Side-chain recognition in a nanobody designed against a bacterial carbonic anhydrase

The target is a bacterial carbonic anhydrase, a member of the enzyme group that interconverts carbon dioxide and bicarbonate. The site comprises its C-terminal strand and tail, together with neighbouring strands and flanking helices.

Target sequence: MSEHQCDALVVCCIDFRFQKYIRDWTDKNLTGKNYDLIGFAGSTKDLDMVLKQIEISVKLHEIKQIVLIHHEDCGAYGVESMPERHAQDLKKAKQEINTKYPEVRVYLYYLHLDGRFEQII

Starting nanobody (VHH) sequence: EVQLVESGGGLVQPGGSLTLSCAASGFTFSSYIMAWYRQAPGKKRELVAAIEPGGGGDYMDSVKGRFTISRDNAKNSVYLQMNSLRAEDTAVYYCARIGELSDEADSWGQGTLVTVSS

Backbone model:
Amino acid sequence: MSEHQCDALVVCCIDFRFQKYIRDWTDKNLTGKNYDLIGFAGSTKDLDMVLKQIEISVKLHEIKQIVLIHHEDCGAYGVESMPERHAQDLKKAKQEINTKYPEVRVYLYYLHLDGRFEQII
Amino acid sequence: EVQLVESGGGLVQPGGSLTLSCAASGFTFSSYIMAWYRQAPGKKRELVAAIEPGGGGDYMDSVKGRFTISRDNAKNSVYLQMNSLRAEDTAVYYCARIGELSDEADSWGQGTLVTVSS
């Protein structure tokens, strides 16, 4: 029995417009589960930095799943904040995480300005 | 209530084509990965193809190049174009929605039978 064990890690952008949407979504979809939270500008855009934090969550808290969230109109992406670019970066992050931690499930979401969570493969 | 209704199944000769359709209701269709599964008699249900909300598709190896999954988010519909059909494609085909935080279907249609026979 470990006080330092939780089910999930959620990675999202710092953008203030989306935090209530994200909290409401995690309350619904992670009901009754503990999770770590990383807020980082551009979410997985700076993947090397985010991976360092993911390693901490995996090793210290033995998480079972990671939820990666990018959002529409991301300031860190500027003019490159296109749905296709966000999907590409999310898939790249999933691939790198699965290479390092093949037993951790990784789920990808694109969060729209109206609060809709679009699931990515 | 999530509802998925398949149509378009039937009897077809080897080498023929069919288009399956699935009409969806009761959820925000444009947010979910949708999929086609199939189950042949005496076999377990298997994933045939899946499609992202944005239209990217993924296929099992045996159907690549012959089957095309597509969706129309405005019509809440997903399609499976099946070309160059073979006897081993005979199965009940099911439309499915992939669940949140899951690689597995959480809702199923009733299925539509595809028979490939001379």

Every structure and effect described here is computed rather than measured, and reflects how a prediction rates the interface. Residues are numbered sequentially along each chain, without an antibody scheme. Each trial alters the binder and is compared with the parent, the best design at that point.

In the starting model, CDR1 lies along target R116 and Q119, CDR2 meets the target's tail and K91, and CDR3 sets L101 in a largely hydrophobic patch around target W25.

Trial 1 makes the substitution I33Y in CDR1, where isoleucine rests against target Q119 and I121. The change is predicted to be strongly deleterious, and the binder can no longer be placed with confidence. A rigid aromatic ring probably needs more room than the target's tail allows.

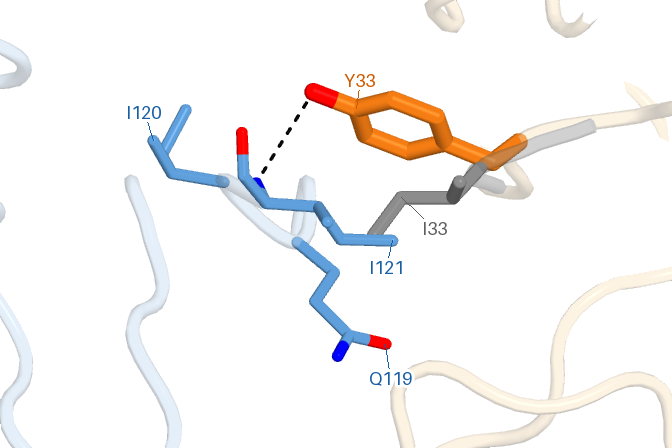
I33Y beside target Q119, I120 and I121, with the old side chain in gray, the new one in orange and target residues in blue. Only one of the repeated predictions is pictured each time, with dashes for its possible hydrogen bonds; the text follows the consensus of the predictions, so the two can differ.

Trial 2 tests I33Q, replacing the same contact with a flexible amide. The predicted effect is severely deleterious, leaving no reliable binding geometry. Glutamine is much slimmer than tyrosine, so bulk alone seems unlikely to explain both results. The position appears to need a compact, nonpolar partner for target I121.

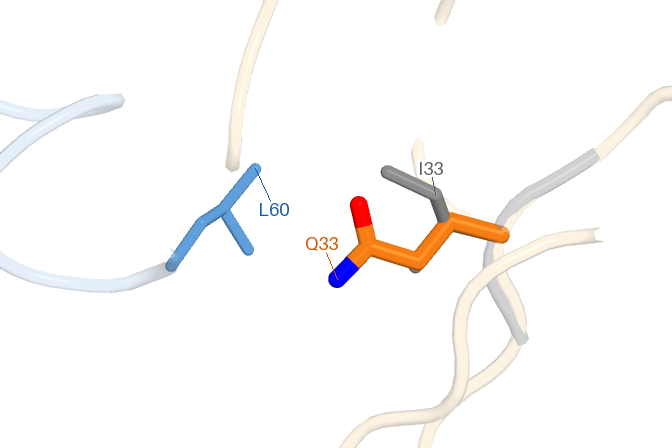
I33Q, with the old binder laid onto the new pose and target L60 drawn.

Trial 3 combines S31G+E52Y. Binder S31 lies against target R116 and shares a main-chain hydrogen bond with target Q119. Binder E52, in CDR2, forms a salt bridge with target K91, contacts I120 and I121, and hydrogen bonds to the I121 backbone. The pair is predicted to be highly deleterious, and the pose becomes uncertain. Loss of the charge pair is a plausible cause, although glycine may also loosen CDR1.

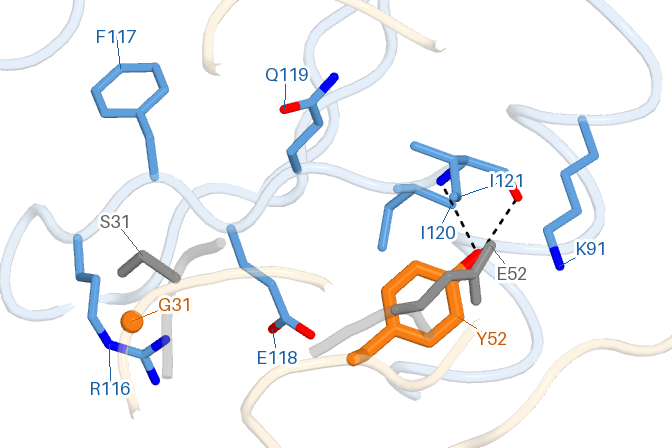
S31G+E52Y with target K91 and the stretch from R116 to I121.

In trial 4, E52M alone replaces the glutamate facing target K91 and the tail. A large deleterious effect is predicted, with no dependable pose. Methionine has similar reach and could still offer nonpolar contact, which suggests that the carboxylate is what matters.

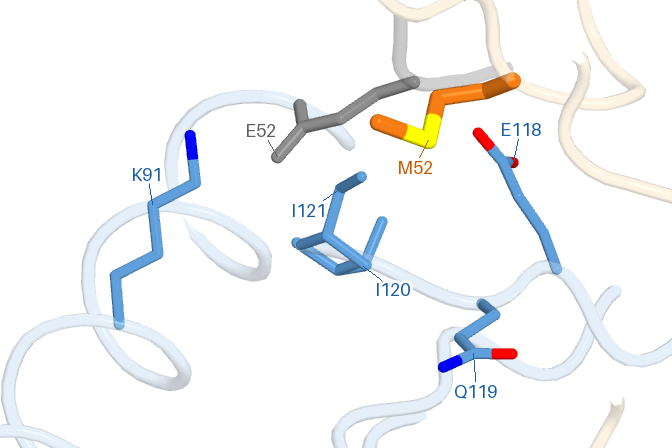
E52M near target K91 and E118 to I121.

Trial 5, E52W, puts a broad indole in place of that salt-bridging glutamate. It is predicted to be strongly deleterious, and the complex is poorly defined. Extra hydrophobic surface apparently cannot stand in for an acid beside target K91, and the ring may crowd the tail.

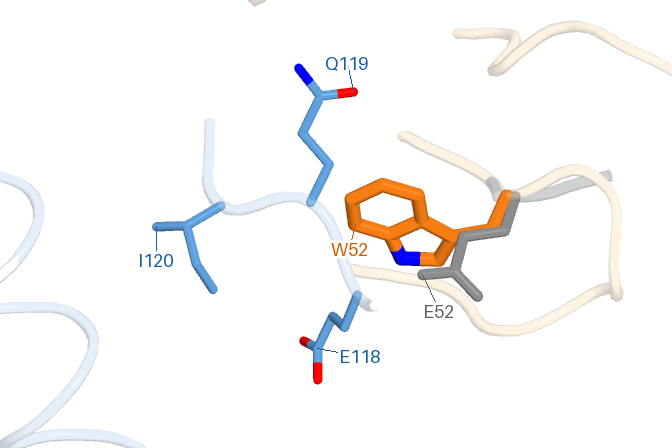
E52W with target E118, Q119 and I120, the old binder superimposed on the new pose.

Trial 6 introduces I51V+S102G. Binder I51 only grazes target I121, while S102 in CDR3 has marginal contact with target Y107 and Q119. Together the substitutions are predicted to be severely deleterious, and no trustworthy pose emerges. Such light contacts do not explain the result; a change in loop support or flexibility is possible.

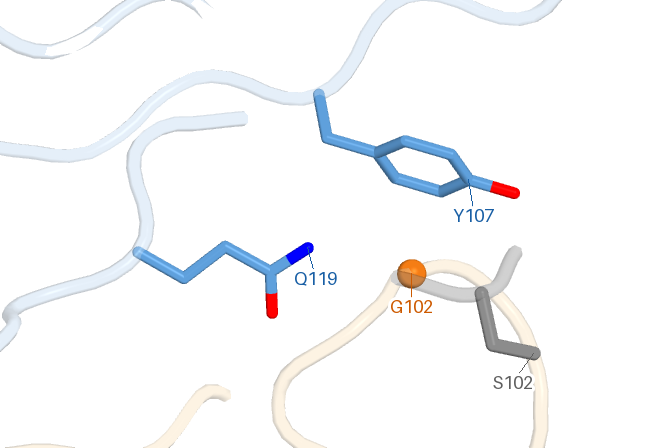
S102G beside target Y107 and Q119.

Trial 7 makes S102Y, enlarging the serine at the edge of target Y107 and Q119. The prediction is strongly deleterious, with the binder's placement in doubt. Serine may suit the shape of CDR3 in a way that neither a large ring nor glycine does, though glycine is not tested alone.

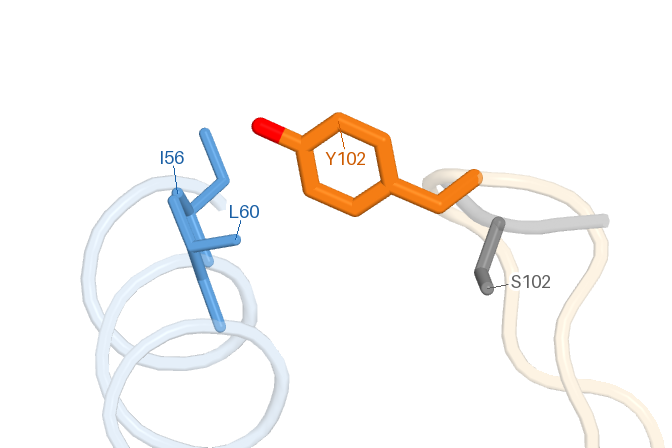
S102Y with target I56 and L60, the old binder overlaid on the new pose.

Trial 8 brings in aromatic rings through S31W+P53Y. Binder S31 adjoins target R116 and Q119, and P53 in CDR2 sits against target E118 and Q119. This combination is predicted to be highly deleterious and yields no credible interface. Either ring could hold the loops away from the strand, where main-chain hydrogen bonding requires a close approach.

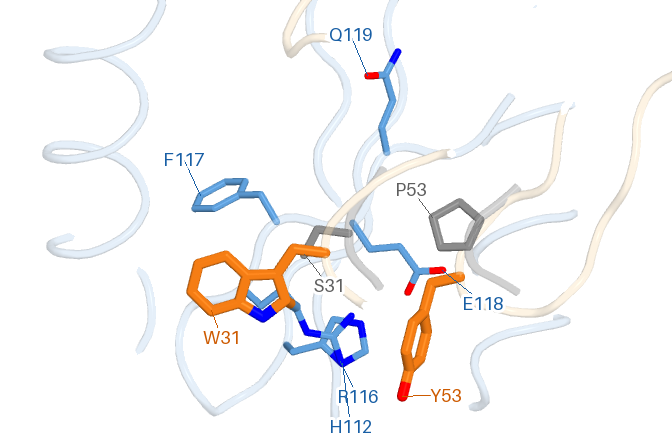
S31W+P53Y with target H112 and R116 to Q119.

Trial 9 is A50T+E52R. Binder A50 just brushes target I121, whereas E52 pairs with target K91. The predicted effect is deleterious by a wide margin, and the pose is unresolved. Repulsion between arginine and the target lysine would fit the other losses at position 52, but a contribution from threonine cannot be excluded.

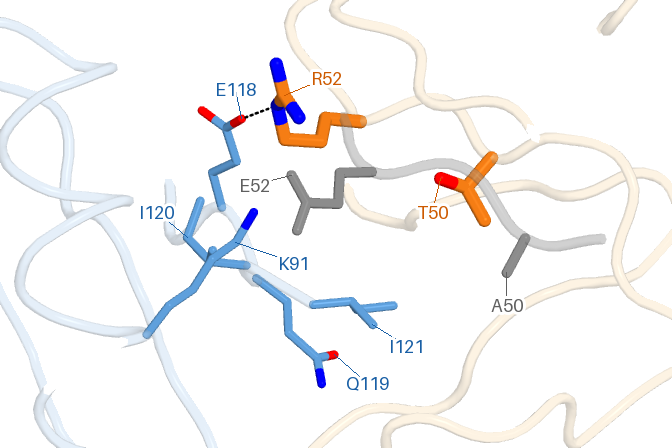
A50T+E52R near target K91 and E118 to I121.

Trial 10, S31A+P53R, revisits the residues lying against target R116, E118 and Q119. It is predicted to be strongly deleterious, without a settled binding mode. Alanine removes a hydroxyl, while arginine replaces a compact ring with a long cationic chain. Either could disturb the fit along the strand.

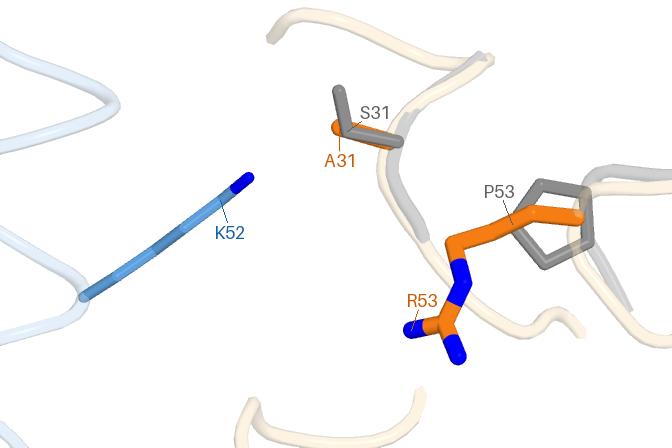
S31A+P53R, with the old binder laid onto the new pose and target K52 drawn.

Trial 11 joins I33Y+P53S, altering the isoleucine against target Q119 and I121 and the proline against target E118 and Q119. A severely deleterious effect is predicted, and the orientation of the binder is unreliable. Because I33Y alone causes a large loss, this says little about serine at position 53.

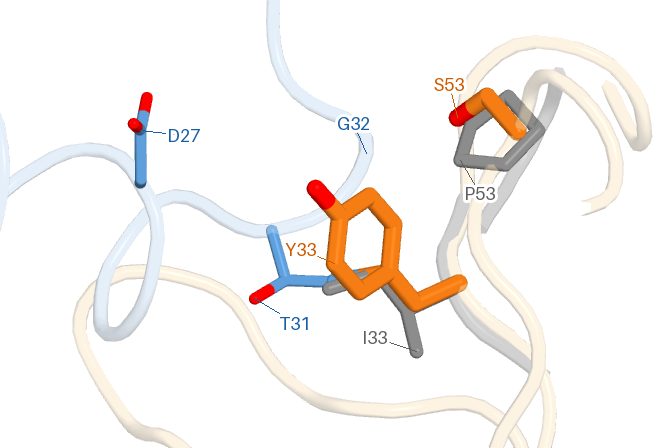
I33Y+P53S with target D27, T31 and G32, the old binder superimposed on the new pose.

Trial 12 makes E100D, shortening a CDR3 glutamate that hydrogen bonds to target Y109. The substitution is predicted to be beneficial, and this variant becomes the parent. D100 keeps the bond to Y109. Elsewhere, binder T28 gains contact with target R116, binder Y32 settles against target Q119, and the backbone of binder I33 hydrogen bonds to Q119, although binder L101 loses its packing against Y109. The shorter acid may hold the same partner at closer range, letting CDR1 seat more fully on the strand.

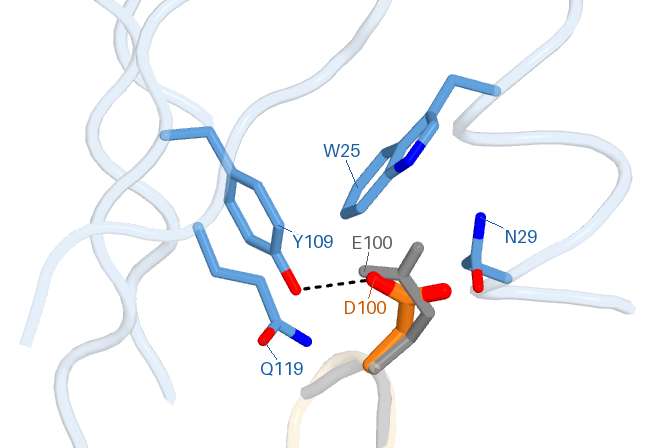
E100D among target W25, N29, Y109 and Q119.

Trial 13 adds P53H+L101V to this parent. Binder P53 touches target E118. Binder L101 nestles among target W25, N29, L30, V67 and Y107, and its backbone hydrogen bonds to Y107 and Y109. The pair is predicted to be highly deleterious, leaving no convincing pose. The shorter, beta-branched valine may fail to fill the hydrophobic patch, though histidine could also be responsible.

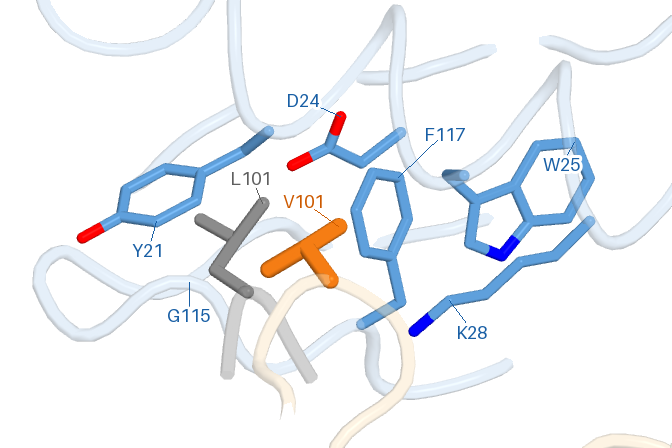
L101V with target Y21, D24, W25, K28, G115 and F117, the old binder overlaid on the new pose.

Trial 14 tests I98T+G99K at CDR3 residues that both hydrogen bond to target Q119 through their backbones. The outcome is predicted to be strongly deleterious, and the docking becomes uncertain. Backbone bonds still depend on sequence: glycine permits conformations that lysine disfavors, and isoleucine may brace the loop. Either substitution could therefore misalign the main chain.

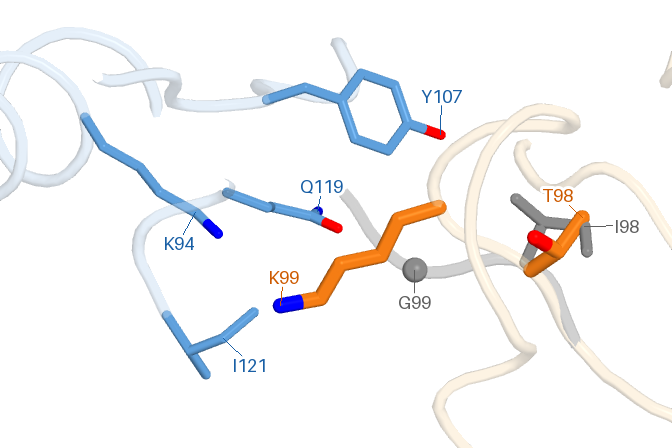
I98T+G99K with target K94, Y107, Q119 and I121, the old binder laid onto the new pose.

In trial 15, P53S+I98H changes the proline beside target E118 and the isoleucine whose backbone meets target Q119. A large deleterious effect is predicted, with no well-defined complex. Both variants that replace I98 fare badly, consistent with a role in shaping CDR3, but neither isolates it.

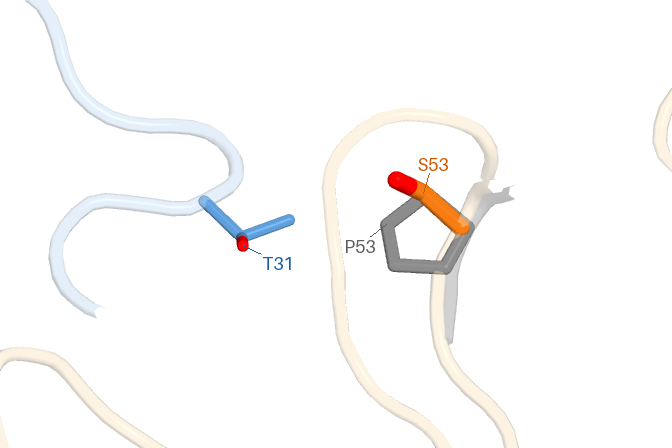
P53S with target T31, the old binder superimposed on the new pose.

Trial 16 makes Y32S in CDR1, where the parent's tyrosine leans on target Q119. This is predicted to be severely deleterious, and confidence in the pose is lost. Serine keeps a hydroxyl but lacks the reach and surface of the ring, which probably covers Q119 and may support the adjacent loops.

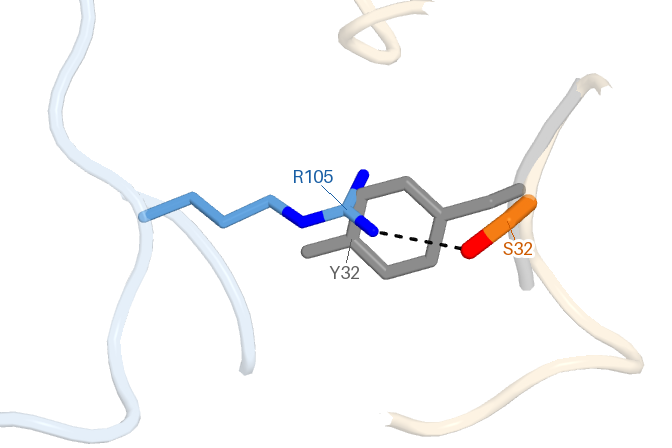
Y32S with target R105, the old binder overlaid on the new pose.

Trial 17 introduces G54Y+E104D. Binder G54 in CDR2 scarcely reaches target E118, and E104 in CDR3 has no persistent contact with the target. The combination is predicted to be beneficial, and both substitutions join E100D in the parent. Y54 lies against target E118 and hydrogen bonds to target R116, while D104 still has no regular partner. The added surface makes tyrosine the likelier contributor, but an indirect effect of E104D remains possible.

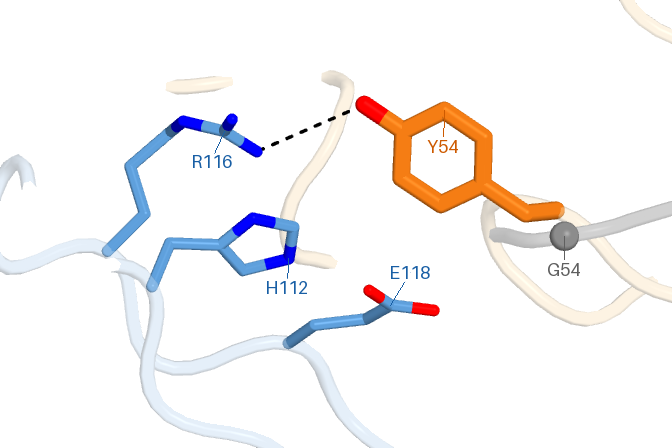
G54Y near target H112, R116 and E118.

Trial 18 applies E52D+P53G. In the parent, E52 forms the salt bridge with target K91, touches target I121 and hydrogen bonds to its backbone, while P53 rests on target E118. The pair is predicted to be strongly beneficial and is retained. D52 preserves the glutamate's interactions and also contacts target I120, whereas G53 only skims E118. Binder I33 now reaches I120 as well, and target R116 gives up its hydrogen bond with binder Y54 while gaining bonds to binder S31 and the S30 backbone. A shorter acid beside a more flexible residue may let CDR1 and CDR2 settle closer to the target, although the separate contributions are unknown.

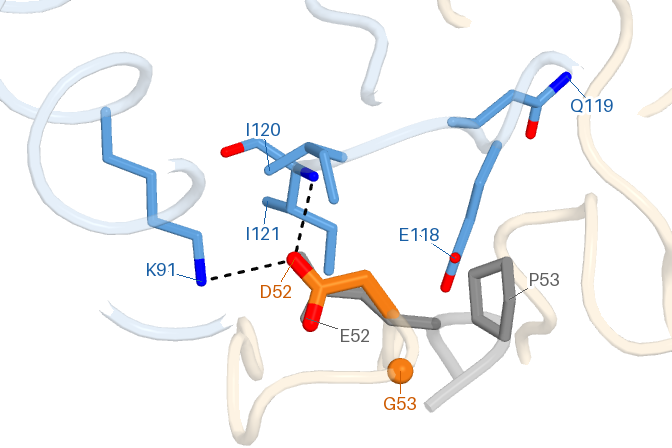
E52D+P53G with target K91 and E118 to I121.

The best design overall is thus E52D+P53G+G54Y+E100D+E104D. It has a confidently modelled interface and is predicted to be far better than the starting nanobody.

Final sequence: EVQLVESGGGLVQPGGSLTLSCAASGFTFSSYIMAWYRQAPGKKRELVAAIDGYGGGDYMDSVKGRFTISRDNAKNSVYLQMNSLRAEDTAVYYCARIGDLSDDADSWGQGTLVTVSS

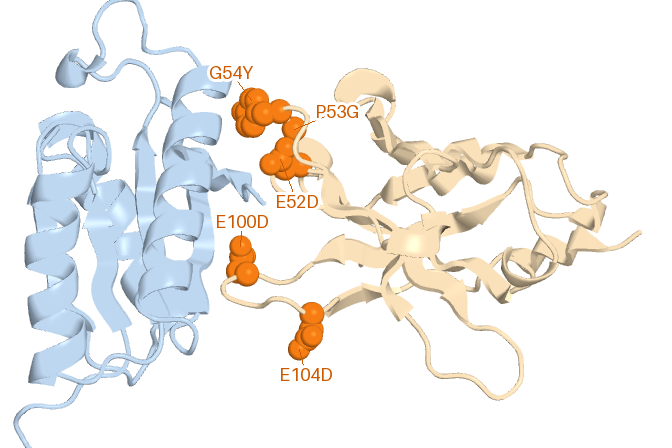
The whole final complex, with the target in pale blue, the binder in pale orange and side chains that differ from the start as orange spheres.

The predictions favor a binder that fits closely along the target's C-terminal strand. Target Q119 is central, hydrogen bonding to the backbones of binder S31, I33, I98 and G99 and to D100. Around it, the favored binder side chains are an aromatic ring at 32 and a compact aliphatic group at 33, while serines at 30 and 31 supply hydrogen bonds to target R116.

On one flank, the predictions favor an acid at binder position 52 for target K91 and the tail, best as aspartate followed by glycine. Tyrosine at 54, introduced together with E104D, covers target P83, A87, E118 and I120 in the final model and hydrogen bonds to E118. On the other flank, they favor aspartate at binder position 100 for target Y109, with leucine at 101 occupying the patch around target W25, L30, V67 and Y107.

The clearest changes to avoid in the binder, by prediction, are removing the negative charge at 52, placing tyrosine or glutamine at 33, trimming away the ring at 32 and adding a large ring at 102. Bulky residues at 31 or 53, replacement of I98 or G99, and shortening of L101 are also suspect, although that evidence comes only from paired substitutions.